# Editing a nanobody against a Cohnella LytTr domain

The surface this nanobody covers is a patchwork of helix, strand and loop on a LytTr DNA-binding domain-containing protein from Cohnella. All the structures and binding effects here are predicted by computer, and none has been measured at the bench.

The target sequence: MQLTVTRDIEGKSGISNLPVRDILFLQSDLTSKWIAVHTLDDQFYIPGTLIYWTEALKQGGYQFEKVDRNIVVHVPRICKMDRIFVKAYFEIETTSQSKSITLSQKHFKLLDKQLRGVQGIVYI

The starting nanobody: QVQLVESGGGLVQVGGSLRLSCVVSGSNTGFYFDGWYRQAPGKRREMVADIFVNGLIEYAGSVKGRFTISRDNAKKTSYLQMNNVKPEDTGVYYCRLEYNRIYWGQGTQVTVSS

Residues are numbered sequentially along each chain, without an antibody numbering scheme. Every replacement is in the nanobody, and each mutant is built on and compared with the current lead, the best design so far.

## Phe52Leu

Phe52, in CDR2, nestles against the target's Arg21, His74, Pro76 and Arg77. How does predicted affinity change with leucine in its place?

It falls sharply, and the mutant has no reliable docked position. Leucine is still hydrophobic, but probably lacks the broad, flat face needed to span these four residues.

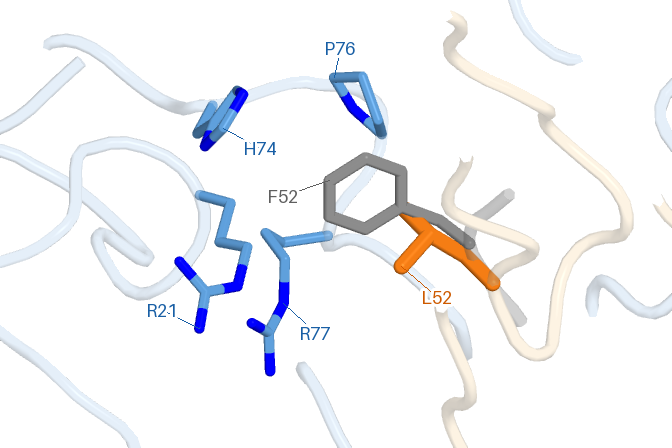
Phe52Leu beside the target's Arg21, His74, Pro76 and Arg77, with the old side chain gray, the new one orange and target residues blue. These views use one predicted model apiece and draw its polar contacts as dashes; the text counts only contacts that most of the models share.

## Leu56Ser

Leu56, also in CDR2, rests on the target's Val75, Pro76 and Val118. Is predicted binding lower or higher with serine here?

Lower, and the binder's placement becomes uncertain. A small polar side chain likely leaves this hydrophobic patch poorly covered.

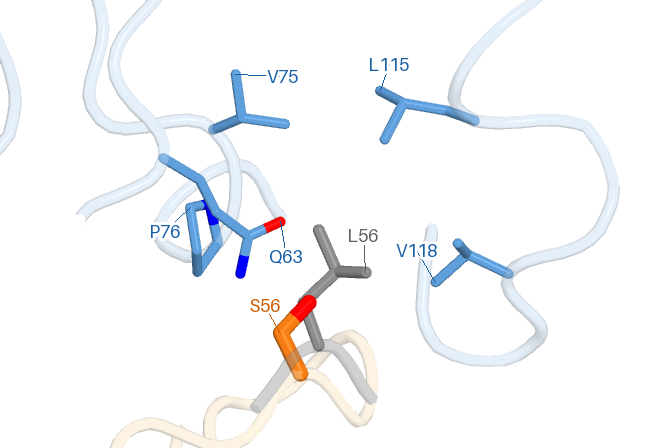
Leu56Ser with the target's Gln63, Val75, Pro76, Leu115 and Val118.

## Arg96Trp

Arg96, in CDR3, lies against the target's Arg21, bringing two positive charges together. Does tryptophan weaken or strengthen the modelled grip?

It strengthens it, and this mutant becomes the current lead. Trp96 keeps the contact with Arg21, while the binder's Glu98 no longer sits near the target's Asp22. Relief from both like-charge pairings is a plausible explanation.

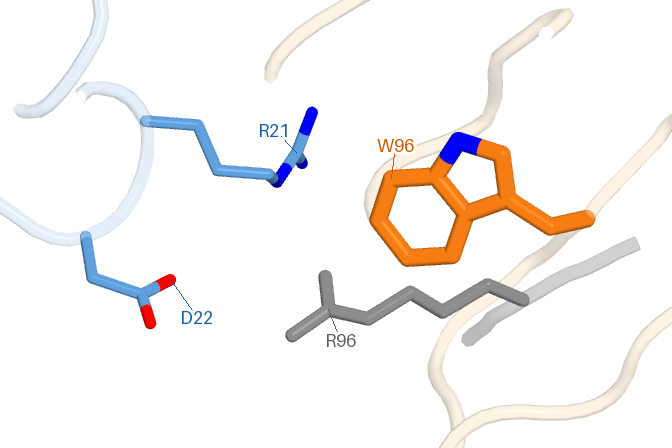
Arg96Trp with the target's Arg21 and Asp22.

## Phe33Tyr + Leu56Gln

Phe33, in CDR1, has no steady target contact in the current lead, while Leu56 covers Val75, Pro76 and Val118. On a budget that allows only gains in predicted binding, does a tyrosine and glutamine pair qualify?

It doesn't. Predicted binding drops a long way, and no dependable complex emerges. A polar residue at 56 is again suspect, though Tyr33 may share the blame.

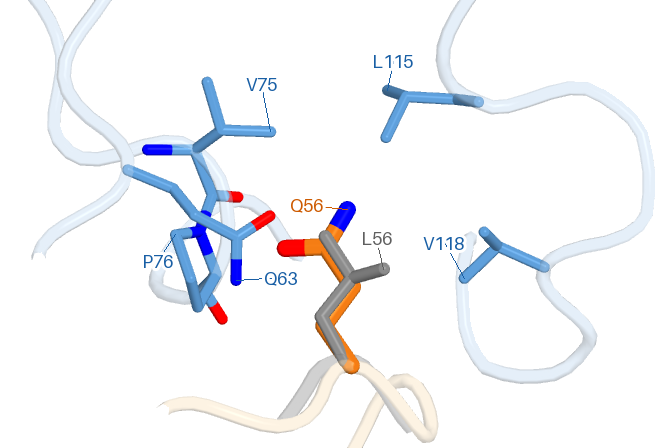
Leu56Gln, laid onto the earlier design's pose, with the target's Gln63, Val75, Pro76, Leu115 and Val118.

## Asp50Asn

Asp50, in CDR2, forms a salt bridge with the target's Arg21 in the starting design but only grazes it in the current lead. How does the asparagine mutant compare?

It is predicted to bind far more weakly, with no clear docking arrangement. Asparagine keeps the shape and removes the charge, so a negative charge near Arg21 may matter more than the light contact suggests.

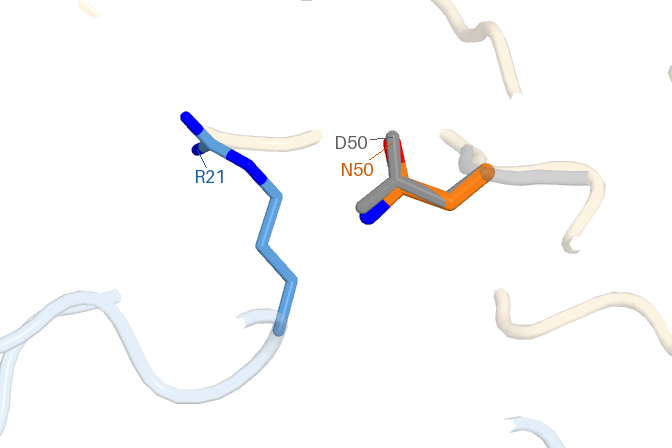
Asp50Asn with the target's Arg21.

## Phe52Asp + Ile57Val

Phe52 sits against the target's Arg21, His74, Pro76 and Arg77, and Ile57 in CDR2 hydrogen-bonds to Gln63 through its backbone. What do aspartate and valine, respectively, do to predicted affinity?

They lower it greatly, leaving the pose unresolved. Aspartate might seem a natural partner for two arginines, but it gives up the ring's packing surface. That is the likelier cause, although the two replacements cannot be separated.

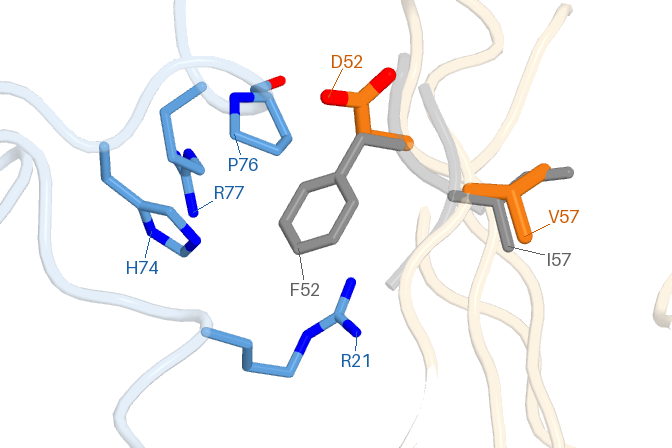
Phe52Asp + Ile57Val, laid onto the earlier design's pose, with the target's Arg21, His74, Pro76 and Arg77.

## Trp96Tyr

Trp96 leans on the target's Arg21. What change in predicted affinity comes with tyrosine?

It holds about steady, so the current lead keeps tryptophan. Tyr96 only brushes Arg21, and the binder's Glu98 is back near the target's Asp22. This suggests that being rid of the positive charge at 96 counts for more than close packing or the position of Glu98.

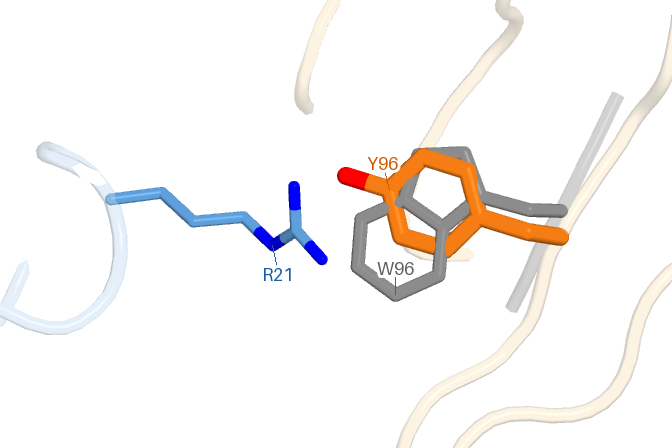
Trp96Tyr with the target's Arg21.

## Ile57Ser

Ile57 reaches the target only through its backbone hydrogen bond to Gln63. Is computed binding lower or higher with serine?

Higher, and Ser57 is carried forward. The backbone bond survives, and the binder's Met47 loses a contact with the target's Tyr62. These contacts don't explain the gain, though a polar side chain may suit a position with no target surface to bury against.

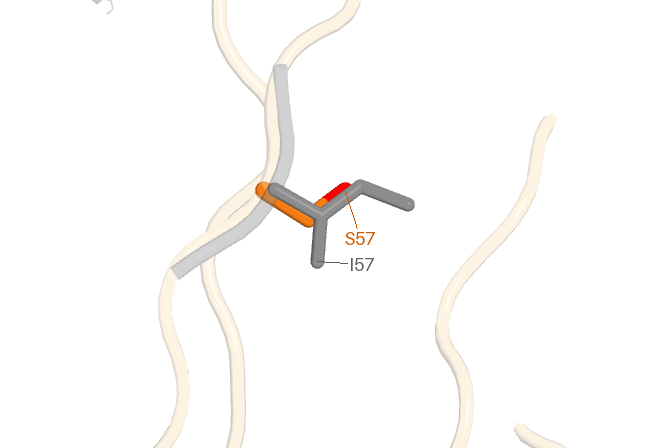
Ile57Ser, with no target residue close enough to be drawn.

## Asn54Ile + Glu58Trp

In CDR2, Asn54 hydrogen-bonds to the target backbone at Val75, Pro76, Ile78 and Gly120, and also touches Val118 and Ile121. Glu58 lies along Tyr62 and Pro76, bonding to His74 and the backbone of Gln63. Do isoleucine at 54 and tryptophan at 58 loosen or tighten the predicted grip?

They loosen it drastically, and the binder cannot be placed with confidence. Isoleucine has no side-chain hydrogen bonds to offer, and tryptophan cannot mimic a carboxylate. Either loss could be responsible.

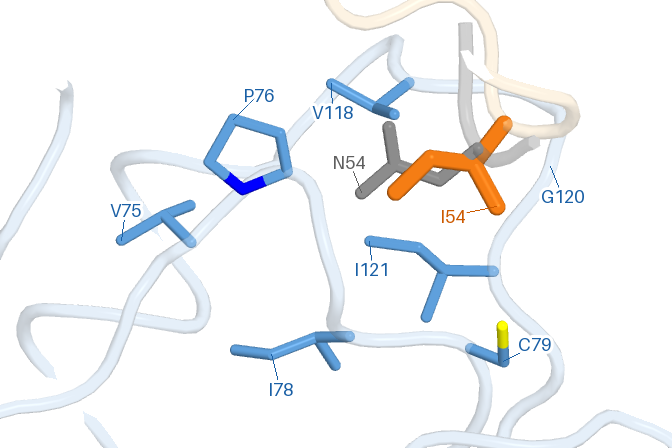
Asn54Ile, laid onto the earlier design's pose, with the target's Val75, Pro76, Ile78, Cys79, Val118, Gly120 and Ile121.

## Phe52Gln + Ser57Leu

Phe52 contacts the target's Arg21, His74, Pro76 and Arg77, while Ser57 makes the backbone bond to Gln63. If only better predicted binders are worth making, do glutamine at 52 and leucine at 57 make the cut?

No. Predicted binding goes far down, without a trustworthy pose. The missing ring is again a likely cause, and restoring hydrophobic bulk at 57 may add to the cost.

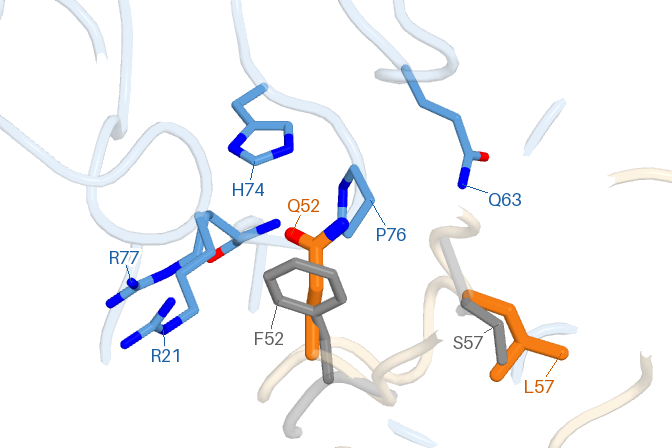
Phe52Gln + Ser57Leu, laid onto the earlier design's pose, with the target's Arg21, Gln63, His74, Pro76 and Arg77.

## Phe31Val + Ile102Leu

Neither Phe31 in CDR1 nor Ile102 in CDR3 keeps steady contact with the target. With valine at 31 and leucine at 102, how does the mutant bind compared with the current lead?

More tightly, by prediction, and both replacements are kept. Neither new residue makes a steady contact either, so the interface offers no explanation. An effect on loop shape is possible, and neither replacement can be credited alone.

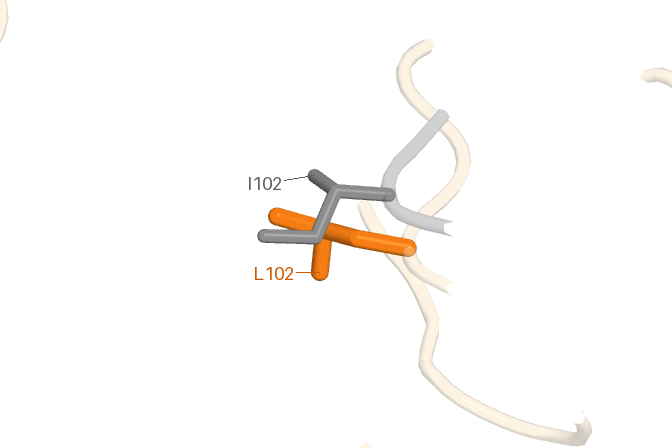
Ile102Leu, with no target residue close enough to be drawn.

## Asp50Tyr

Asp50 still makes only glancing contact with the target's Arg21. What does tyrosine do to expected affinity?

It lowers it steeply. Tyr50 does settle against Arg21, but the binder's Val53 loses a contact with the target's Ile92. Asparagine and tyrosine differ greatly in size and both fare badly, which points to their shared lack of a negative charge.

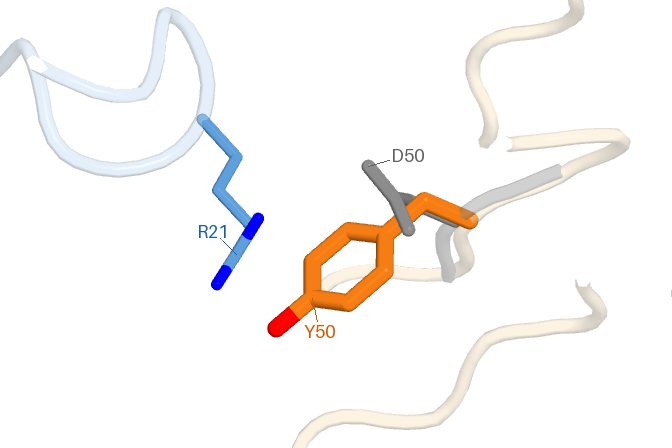
Asp50Tyr with the target's Arg21.

## Phe33Asp

In the current lead, Phe33 now rests against the target's Arg21. Which way does predicted affinity move with aspartate?

It falls. Asp33 forms salt bridges with both Arg21 and Arg77, yet the binder's Val53 loses contact with the target's Cys79 and Ile92. The new ion pairs apparently fail to repay the lost packing and the cost of stripping water from a charged group.

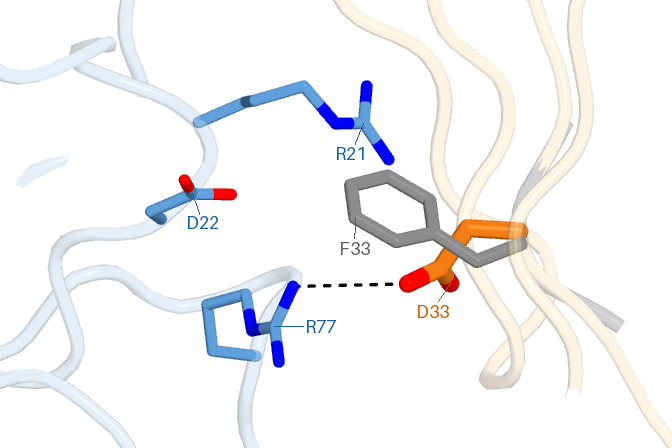
Phe33Asp with the target's Arg21, Asp22 and Arg77.

## Asp34Thr

Asp34, in CDR1, begins with a salt bridge to the target's Arg21 but has no steady contact in the current lead. Is predicted binding lower or higher with threonine?

Higher, making this the new current lead. Thr34 has no steady contact either. The binder's Glu98 is no longer close to the target's Asp22, and Val53 loses its contact with Ile92. Shedding an unpaired charge may help, but the contacts give no firm answer.

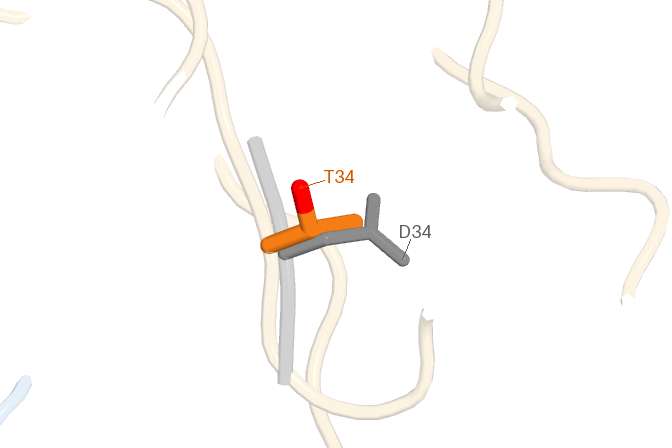
Asp34Thr, with no target residue close enough to be drawn.

## Phe52Trp

Phe52 remains in contact with the target's Arg21, His74, Pro76 and Arg77. Does tryptophan weaken or strengthen the computed grip?

It weakens it severely, and no convincing bound arrangement is found. Being aromatic is evidently not enough. Taken with the other replacements here, this suggests a site closely fitted to phenylalanine's size and shape.

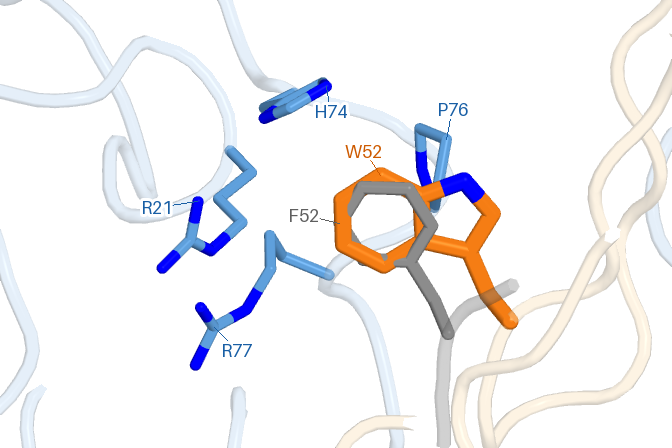
Phe52Trp with the target's Arg21, His74, Pro76 and Arg77.

## Asn54Ser + Trp96Arg

Asn54 bonds to the target backbone at Val75, Pro76, Ile78 and Gly120, and Trp96 lies against Arg21. Would serine at 54 and arginine at 96 earn a place in a budget reserved for predicted improvements?

They would not, as predicted binding drops heavily. Ser54 keeps only the hydrogen bond to Pro76, plus packing against Pro76 and Ile121. Arg96 gains a salt bridge with the target's Asp22 but again crowds Arg21, and the binder's Glu98 returns to Asp22's vicinity. Both the thinner bond network and the renewed repulsion probably contribute.

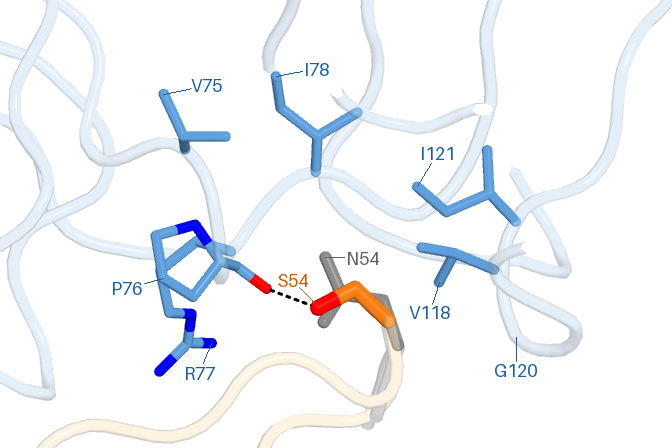
Asn54Ser with the target's Val75, Pro76, Arg77, Ile78, Val118, Gly120 and Ile121.

## The best design

The best design overall carries Phe31Val + Asp34Thr + Ile57Ser + Arg96Trp + Ile102Leu. It is predicted to bind far better than the starting nanobody, and its interface is modelled with confidence.

The final sequence: QVQLVESGGGLVQVGGSLRLSCVVSGSNTGVYFTGWYRQAPGKRREMVADIFVNGLSEYAGSVKGRFTISRDNAKKTSYLQMNNVKPEDTGVYYCWLEYNRLYWGQGTQVTVSS

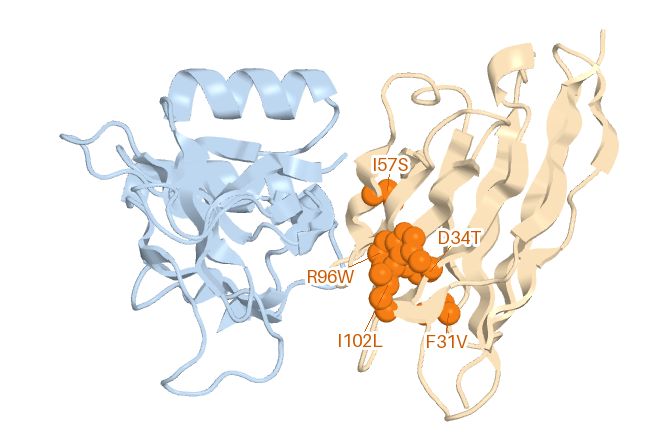
The whole final complex, with the target pale blue, the binder pale orange and the side chains that differ from the start as orange spheres.

## What this target wants from a binder

The predictions favor an intact CDR2 core wrapped around the target's Pro76. That means phenylalanine at binder position 52, where smaller, larger and polar alternatives all fare badly, and a hydrophobic residue such as leucine at 56. Asn54 and Glu58 supply hydrogen bonds to the target's backbone and His74, and look worth keeping, though each is changed only alongside another replacement. Val53 adds a contact with the target's Cys79.

Around the target's Arg21, the predictions favor phenylalanine at 33, a neutral aromatic at 96 and aspartate at 50, with the framework's Tyr37 contributing a hydrogen bond. The gains at 57 and 34 come from small, neutral polar side chains that make no steady target contact themselves.

The models argue against a positive charge at 96, the loss of the negative charge at 50, and trading well-packed hydrophobic residues for polar ones. Even beside two arginines, new salt bridges do not make up for the ring at 33.